Designing an Antibody Fv Against an Aspartic Protease from Oscillatoria

The target is a Clan AA aspartic protease from an unclassified Oscillatoria, a cyanobacterium, and the sequence shown may be just one domain of it. Aspartic proteases use aspartate side chains to cut other proteins. The binder is an antibody Fv, made of a VH and a VL chain.

Target sequence: MNIAEREVLRENSQSQAIRVPVKLTNTLDEYFVEQGQLDPSQIHIYETEAKVDRSTVYTILPREVMQTLDLMIRSQRPVIIWDDGKQQIADFSESFKIELLGRQTGMGAIVLGDEVVLGRIALELLDLVVDEENRQVITNPAHPNGPVFRI

Starting design: VH: QVQLVQSGAEVKKPGASVKVSCKASGYTFTEYGMNWVRQATGQGLEWMGGMHLELGYLGYAQKFQGRVTMTTNTAISTAYMELSSLRSEDTAVYYCVRGGASSSSGEPKPMMDPWGQGTLVTVSS VL: QSVLTQPPSASGTPGQRVTISCSGSSSNFGRLVISWYQQLPGTAPKLLIYSNNKRASGVPDRFSGSKSGTSASLAIGGLQSEDEADYYCAAILSSSNRELVFGGGTRLTVL

This is the structural model for those sequences.
């Protein structure tokens, strides 16, 4: 495979990234508003087109997004970066609210990279599926009236 | 009745650390936040930091970041504030103060109520 | 630098109405939620007013709070000698990740 063929495959892979509009909200801000300690206009919110990557477990947030949401670091997690396969330690954020496609849930995220990435946990908690043919994320068609979980 | 009872007065030398305790009673300790506020003699109130175990919240005022540590022992309903690298300007009364409840009713509710009796920490050479 | 500014002192005579102001930068003050605390001599502070204008439990109705876009006020009607105390306004700052700040305090003297 020559250099030109590798560049075409790389460009096609990047152009095929599945993305979905998401709204991220600081839930501690919502708590303080409900307690009468913060004005609702001060709730930290971030909206973006998130990348969907079923090869990752956790949601991934860039550090600047974590800072925009005014989130704290709660722990560290061992992660493996695909490029070199070596285990690294990454910061893990406090929980925040994620909303997309009329559904919402709470979760923390790995603080890494330069874009918001939704992994398998987000898809499972929101009961969403990847529609590979149309390169989109949809609500699970088996559960048209909202999330359903097998326990 | 809700009470916060703090440890007794302390005298420390510059460079030492102090750890003040605050024992809570009359409510479920983990359901409410806890804050620490200090007041130098003849001066105003200064918030140092706060925490809430059930909400997973822990925050320190920027001025104290790196010198203050706030912890708890839930088995005995006690909160602790530790301040390191003490200086003479750290001479103050230190208060613990109950924060907000973990559950919301949708109505505004008071927080920073009640206050402990205060602990005088004197830093002198 | 203080985010919340209070006059350092105030005075009144028994039966009068006194107000204590709390102000901040004009661009941010309107978004703050103000609380007020009373500190009697030699005691811990006590919550008086929260959520701008709500009285804490056990606080007499002669204490009231109000807020505009540029300032907040604590009003004390029917002033009594036991109201001689230091009074602090406070707010949570959004820019400092929920850091609570106090005003510099106002010492009220009852003449």
């Amino acid at each position: 495979m020559n250099i030109a063929e590798r560049e075409v495959l790389r460009e096609n892979s990047q152009s095929q990234a599945i993305r979905v509009p998401v709204k991220l909200t600081n839930t501690l801000d919502e708590y303080f508003v409900e307690q009468g300690q913060l004005d609702p206009s001060q709730i930290h919110i971030y909206e973006t087109e998130a990348k969907v990557d079923r090869s990752t477990v956790y949601t991934i947030l860039p550090r600047e997004v974590m800072q925009t949401l005014d989130l704290m670091i709660r722990s560290q997690r061992p992660v493996i970066i695909w490029d070199d396969g070596k285990q690294q330690i990454a910061d893990f954020s406090e929980s925040f609210k994620i909303e997309l496609l009329g559904r919402q849930t709470g979760m923390g995220a790995i603080v890494l990279g330069d874009e918001v990435v939704l992994g398998r946990i987000a898809l499972e908690l929101l009961d969403l599926v990847v529609d590979e043919e149309n390169r989109q994320v949809i609500t699970n068609p088996a559960h048209p009236n909202g999330p359903v979980f097998r326990i | 009745q809700v009470q916060l009872v703090q440890s007794g007065a302390e005298v420390k030398k510059p460079g030492a650390s102090v750890k003040v305790s605050c024992k809570a009673s009359g409510y479920t300790f983990t359901e409410y936040g806890m804050n620490w506020v200090r007041q130098a003699t003849g001066q105003g109130l200064e918030w140092m930091g706060g925490m809430h175990l059930e909400l997973g919240y822990l925050g320190y005022a920027q001025k104290f970041q790196g010198r203050v540590t706030m912890t708890t022992n839930t088995a005995i309903s006690t909160a602790y504030m530790e301040l390191s690298s003490l200086r003479s300007e750290d001479t103050a009364v230190y208060y613990c103060v109950r924060g907000g409840a973990s559950s919301s009713s949708g109505e505004p509710k008071p927080m920073m109520d009640p206050w402990g009796q205060g602990t005088l920490v004197t830093v002198s050479s | 630098q203080s985010v919340l500014t209070q006059p350092p002192s105030a005075s009144g005579t028994p039966g009068q109405r006194v107000t204590i102001s709390c102000s901040g930068s004009s661009s941010n003050f309107g978004r703050l939620v103000i609380s007020w605390y009373q500190q009697l001599p030699g005691t811990a502070p006590k919550l008086l007013i929260y959520s701008n204008n709500k009285r804490a439990s056990g606080v007499p109705d002669r204490f009231s709070g109000s807020k505009s876009g540029t300032s907040a006020s604590l009003a004390i009607g029917g002033l009594q000698s036991e109201d001689e105390a230091d009074y602090y306004c406070a707010a949570i700052l959004s820019s400092s990740n929920r850091e609570l700040v106090f005003g510099g305090g106002t010492r009220l003297t009852v003449l």

Where on the target does the binder sit? The modelled site combines helix residues Leu28, Asp29, Tyr31, Phe32, Gln35 and Gln42 with loop residues Asn26, Gly36, Gln37, Leu38, Asp39, His44, Asp70, Met72 and Glu94. It offers greasy patches, amides and several acids. Which of these should a binder court? Every structure and every ranking here comes from computation; nothing was measured at the bench. Residues are counted straight along each chain, not by an antibody numbering scheme. The starting design has no reliably modelled position on the target, so the first contacts cannot be read. Each trial changes the working design, meaning the best so far.

What should we expect from VH p.Tyr57Trp / VL p.Leu32Thr / VL p.Ser94His, which touch CDR-H2, CDR-L1 and CDR-L3? The trio ranks lower than the working design, which stays as it is. One aromatic becomes larger, a greasy leucine becomes a small polar threonine, and a serine becomes a bulkier histidine. Neither version has a trustworthy pose, so the contacts explain nothing, and the three replacements cannot be told apart.

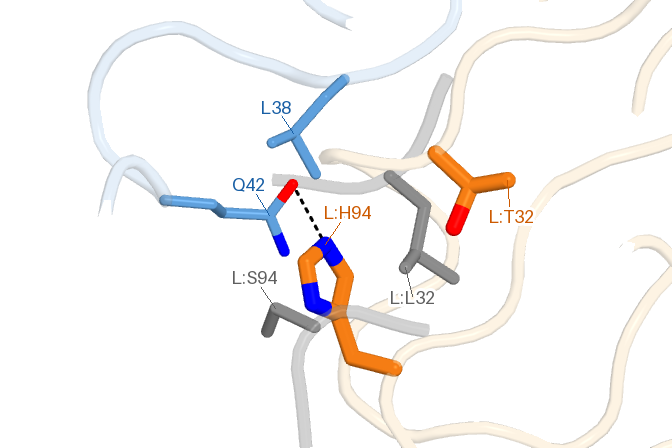
In this close-up of VL p.Leu32Thr and VL p.Ser94His, the old side chains are gray, the new ones orange, and the target's Leu38 and Gln42 blue. Dashes in these pictures mark polar contacts in a single prediction; a bond that most other predictions lack is treated as absent in the text.

Would a positive charge in CDR-L3 help, through VL p.Asn97Arg? It ranks level with the working design, which is kept. Arginine is longer than asparagine and carries a charge, but no dependable pose shows whether it finds a partner. The result says only that the model is indifferent to this swap.

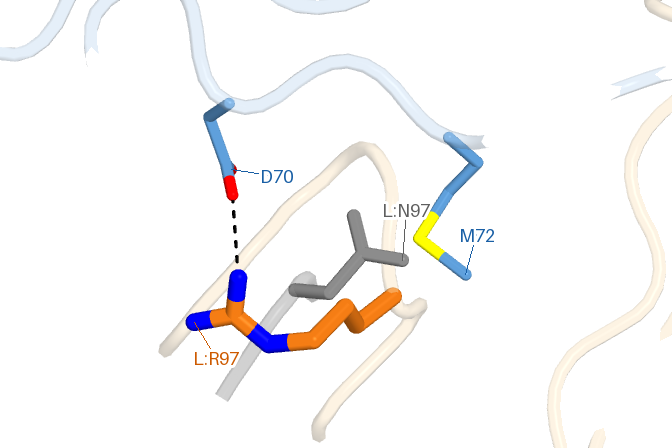
VL p.Asn97Arg is shown with the old binder laid onto the new pose, near the target's Asp70 and Met72.

How does the design respond to two prolines and an acid, VH p.Leu55Pro / VH p.Ser103Pro / VL p.Ser94Asp, in CDR-H2, CDR-H3 and CDR-L3? The predicted effect is negative, and the working design is unchanged. Proline stiffens a backbone, and aspartate brings negative charge to VL position 94. Again there is no confident position before or after, so the cause stays open and no single replacement can be blamed.

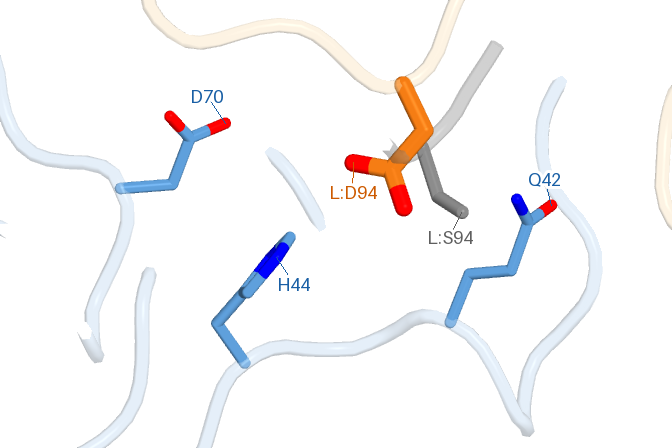
VL p.Ser94Asp is drawn with the target's Gln42, His44 and Asp70.

Can a greasy CDR-L3 residue give way to a charged one, VL p.Ile92Arg? The new version is superior by the score and becomes the working design. The old isoleucine had no readable contacts. The new arginine rests against the target's Phe32 and Gln37 and hydrogen-bonds to Gln37. A likely reason is that arginine offers both a long surface for packing and polar groups for the glutamine, whereas isoleucine's side chain offers only grease.

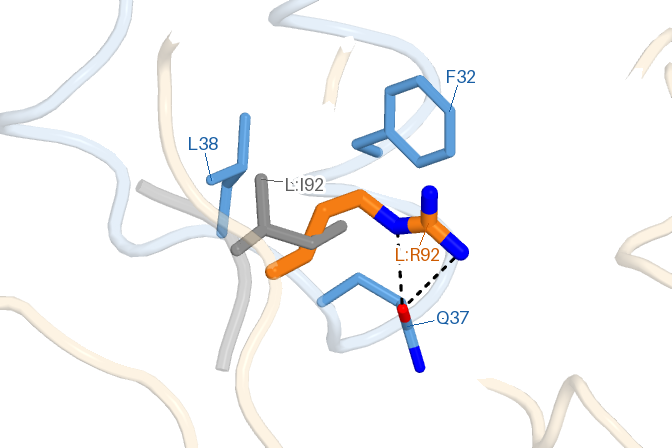
VL p.Ile92Arg is shown beside the target's Phe32, Gln37 and Leu38.

Now that contacts are visible, what becomes of them under VH p.Gly56Thr / VH p.Met111Val / VL p.Arg98Leu? This combination is a far poorer predicted binder, and the working design holds. Beforehand, VH Gly56 in CDR-H2 uses its backbone to hydrogen-bond to the target's Arg74, and VH Met111 in CDR-H3 packs on Gln35 and Gln37. VL Arg98 in CDR-L3 does most: it pairs with Asp29 and Asp70, hydrogen-bonds to Asn26 and leans on Leu28 and Phe32. Afterwards no contact can be trusted. Losing a positive charge that faces two acids may well matter, but three changes came together.

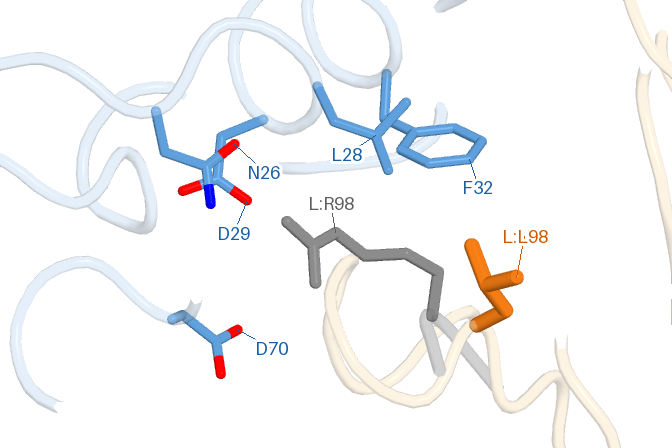
VL p.Arg98Leu is pictured with the target's Asn26, Leu28, Asp29, Phe32 and Asp70.

Suppose the same arginine is changed alone, and to a large aromatic: VL p.Arg98Trp? It underperforms in silico, so the arginine stays. Tryptophan still packs on the target's Leu28 and Phe32, but the salt bridges to Asp29 and Asp70 and the hydrogen bond to Asn26 are gone. Elsewhere, VH His52 leaves Tyr31, VL Val33 leaves Asp39, and VL Arg92 loses its hydrogen bond to Gln37, while the backbone of VH Ala101 gains one to Tyr31. The probable lesson is that a neutral ring replaces the packing but not the charge.

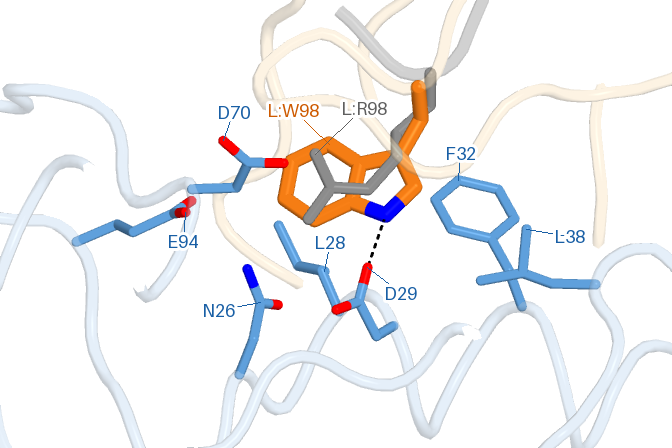
VL p.Arg98Trp appears among the target's Asn26, Leu28, Asp29, Phe32, Leu38, Asp70 and Glu94.

What about a CDR-H3 position with no steady target contact, VH p.Met112Glu? The glutamate version ranks higher and becomes the working design. Yet position 112 makes no steady contact before or after, and the backbone hydrogen bond from VH Gly56 to the target's Arg74 disappears. The contacts therefore do not explain the gain.

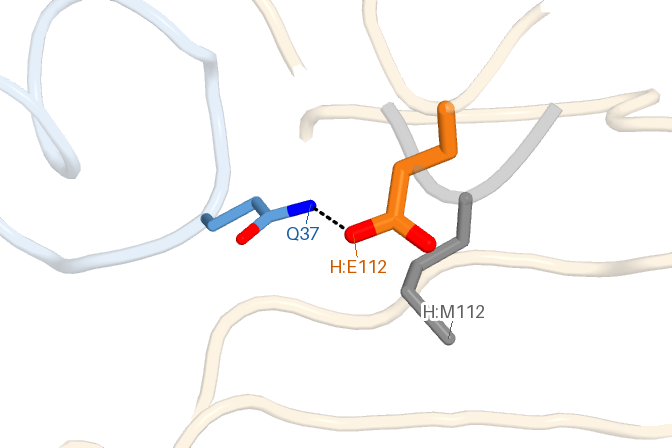
VH p.Met112Glu is shown with the target's Gln37.

Could a side chain at the vacant glycine in CDR-H2 reach the target, as in VH p.Gly56Ile? It is inferior by the score, and glycine remains. Glycine now has no steady contact, and isoleucine manages only a glancing one with the target's Arg74. A greasy side chain probably has little to offer a charged arginine, though so thin a contact hardly accounts for the drop.

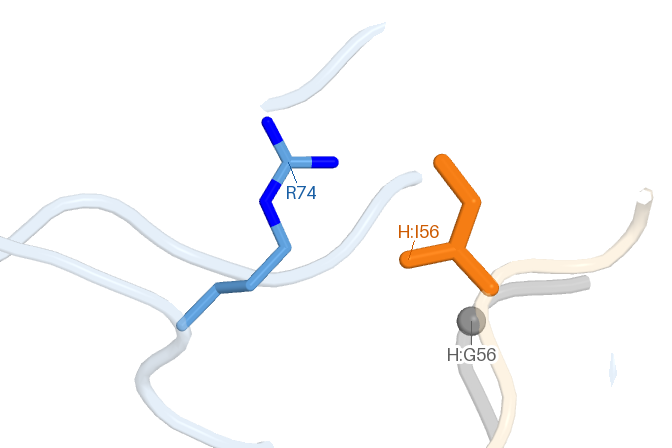
VH p.Gly56Ile is drawn near the target's Arg74.

Would an aromatic do more there, combined with changes in CDR-H3 and CDR-L3: VH p.Gly56Tyr / VH p.Pro108Leu / VL p.Ser95Asp? The result is a tie, and the working design carries on. Tyrosine does pack on the target's Arg74, and Leu108 packs on Glu34 where proline made only light contact. Asp95 keeps serine's faint touch on Asp70. Meanwhile, VH Lys109 loses a backbone-to-backbone hydrogen bond with Glu34, and VH Met111 no longer packs on Gln37. Gains and losses may simply cancel.

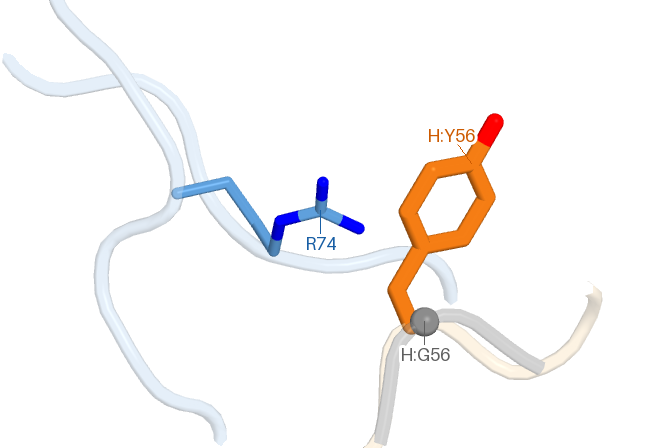
VH p.Gly56Tyr is shown against the target's Arg74.

Does the arginine at VL position 92 still matter, or can isoleucine return, as VL p.Arg92Ile? The reversal is far worse in the ranking, so arginine stays. Isoleucine still packs on the target's Phe32 and Gln37 but drops the hydrogen bond to Gln37. New contacts appear in VH, from the backbone of Gly56 to Arg74, from Pro108 to Glu34 and from Pro110 to Gln37, while Lys109 and Met111 lose theirs to Glu34 and Gln37. The missing polar contact is a plausible reason, since a purely greasy side chain cannot supply it.

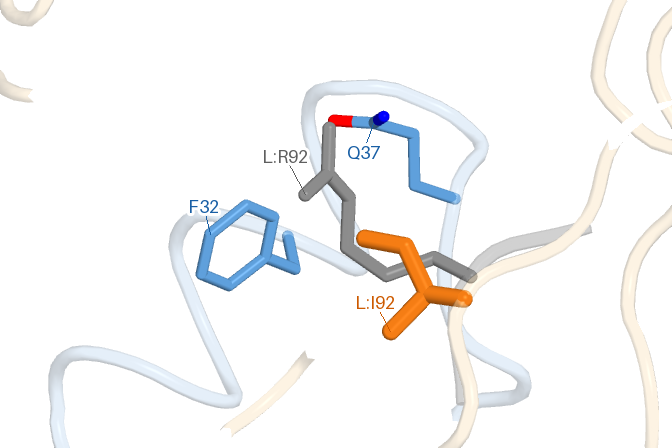
VL p.Arg92Ile is seen with the target's Phe32 and Gln37.

What if three lightly engaged residues change together, VH p.Leu58Ile / VH p.Ser103Glu / VL p.Tyr50Ile? The outcome is about even, and the working design is retained. VH Leu58 in CDR-H2 grazes the target's Met72, VH Ser103 in CDR-H3 grazes Glu34, and VL Tyr50, a framework residue, grazes Gln35 and Gly36. All three touches vanish. Presumably such slight contacts contribute little, at least as a group.

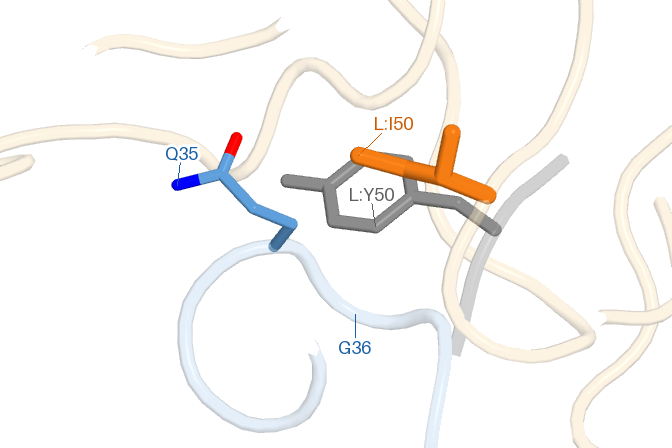
VL p.Tyr50Ile is shown by the target's Gln35 and Gly36.

Might a big aromatic succeed where isoleucine was tried, as VL p.Arg92Trp? In silico it underperforms by a wide margin, and arginine is kept once more. Tryptophan packs on the target's Phe32 and Gln37, but the hydrogen bond to Gln37 is lost. The neighboring VL Arg98 also shifts: it gives up Asp29, Phe32 and its salt bridge with Asp70, taking instead a salt bridge with Glu94 and a hydrogen bond to the backbone of Asp70. It seems that size and aromaticity do not make up for arginine's charge and polarity here.

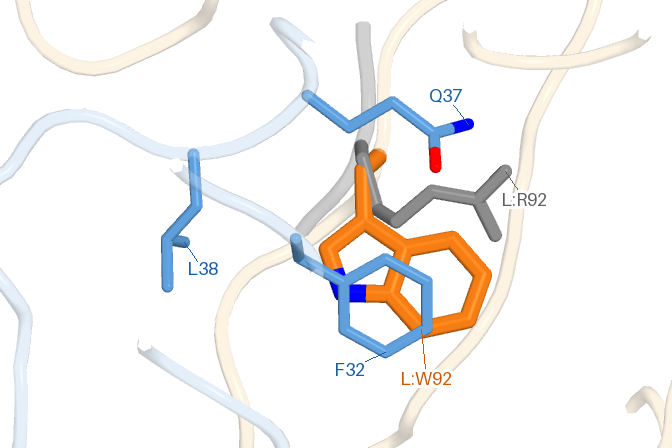
VL p.Arg92Trp is pictured with the target's Phe32, Gln37 and Leu38.

Can small or polar side chains do the work instead, in VL p.Val33Gln / VL p.Arg92Thr / VL p.Ser96His? The predicted effect is strongly negative, and the working design stands. Before the change, Val33 in CDR-L1 packs on the target's Gln37, Leu38 and Asp39, Arg92 holds Phe32 and Gln37, and the backbone of Ser96 hydrogen-bonds to Asp70. Afterwards there is no dependable pose. Threonine is polar but much shorter than arginine and uncharged, which may contribute; the trial cannot separate the three.

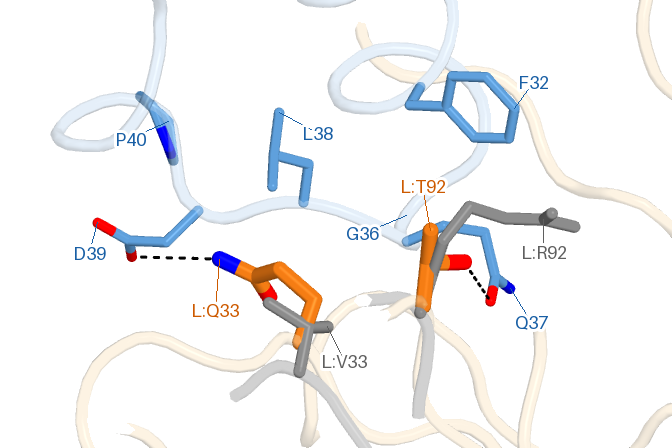
VL p.Val33Gln and VL p.Arg92Thr are drawn with the target's Phe32, Gly36, Gln37, Leu38, Asp39 and Pro40.

Finally, what follows from trimming CDR-H3 and adding a proline to CDR-L3, with VH p.Glu107Gly / VH p.Pro108Gly / VL p.Asn97Pro? This version outperforms the working design in silico and replaces it. Position 107 has no steady contact either way, Gly108 gives up a light touch on the target's Glu34, and Pro97 gains a light one on Met72. The larger gains lie elsewhere: VH Tyr57 packs on Met72, VL Arg92 adds Leu38, and the side chain of VL Ser96 hydrogen-bonds to the backbone of Asp70. VH Lys109 and Met111 lose their contacts with Glu34 and Gln37. The new contacts may outweigh the lost ones, but credit cannot be divided.

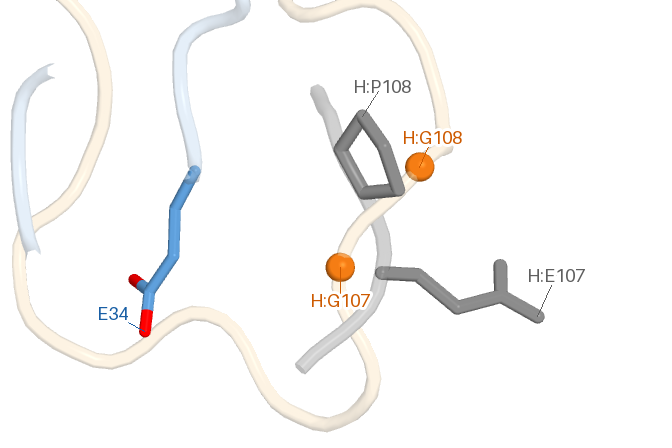
VH p.Glu107Gly and VH p.Pro108Gly are shown near the target's Glu34.

That last version is the overall best, ranking far above the start, with a modelled interface of moderate confidence. It carries VL p.Ile92Arg, VH p.Met112Glu, VH p.Glu107Gly, VH p.Pro108Gly and VL p.Asn97Pro.

Final design: VH: QVQLVQSGAEVKKPGASVKVSCKASGYTFTEYGMNWVRQATGQGLEWMGGMHLELGYLGYAQKFQGRVTMTTNTAISTAYMELSSLRSEDTAVYYCVRGGASSSSGGGKPMEDPWGQGTLVTVSS VL: QSVLTQPPSASGTPGQRVTISCSGSSSNFGRLVISWYQQLPGTAPKLLIYSNNKRASGVPDRFSGSKSGTSASLAIGGLQSEDEADYYCAARLSSSPRELVFGGGTRLTVL

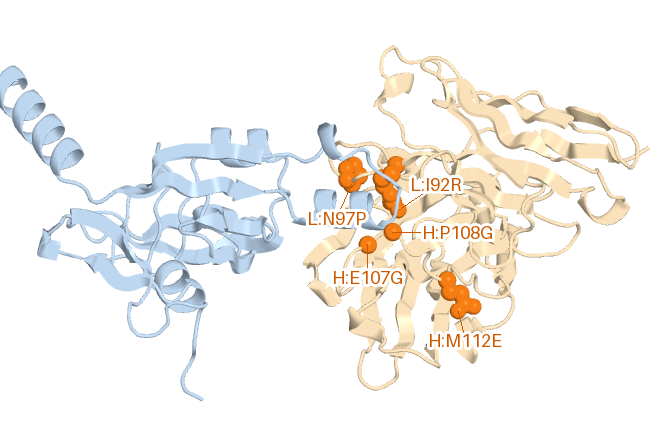
The whole final complex has the target in pale blue and the binder in pale orange, with side chains that differ from the start as orange spheres.

So what does this target want from a binder? The predictions favor two arginines in CDR-L3. At VL position 92, the side chain should both pack on Phe32 and hydrogen-bond to Gln37; isoleucine and tryptophan each fall far behind on their own, and threonine does so in company. At VL position 98, positive charge suits Asp29 and Asp70; tryptophan alone does worse, and leucine belongs to a failed group.

Around them, the model favors a small polar serine at VL position 96 for Asp70 and a compact greasy valine at VL position 33 for Gln37, Leu38 and Asp39, though their alternatives were tested only together. In VH, Tyr57 packs on Leu28, Phe32 and Met72, while His52 and Leu55 cover Tyr31. Tryptophan at 57 and proline at 55 appear only in losing groups, so the case against them is tentative.

What is best avoided? Chiefly, trading either arginine for a neutral side chain, even one that still packs. Isoleucine at VH position 56 is also disfavored. Glutamate at VH position 112 is favored for reasons the contacts do not reveal, a reminder that a visible contact is a clue, not a full account.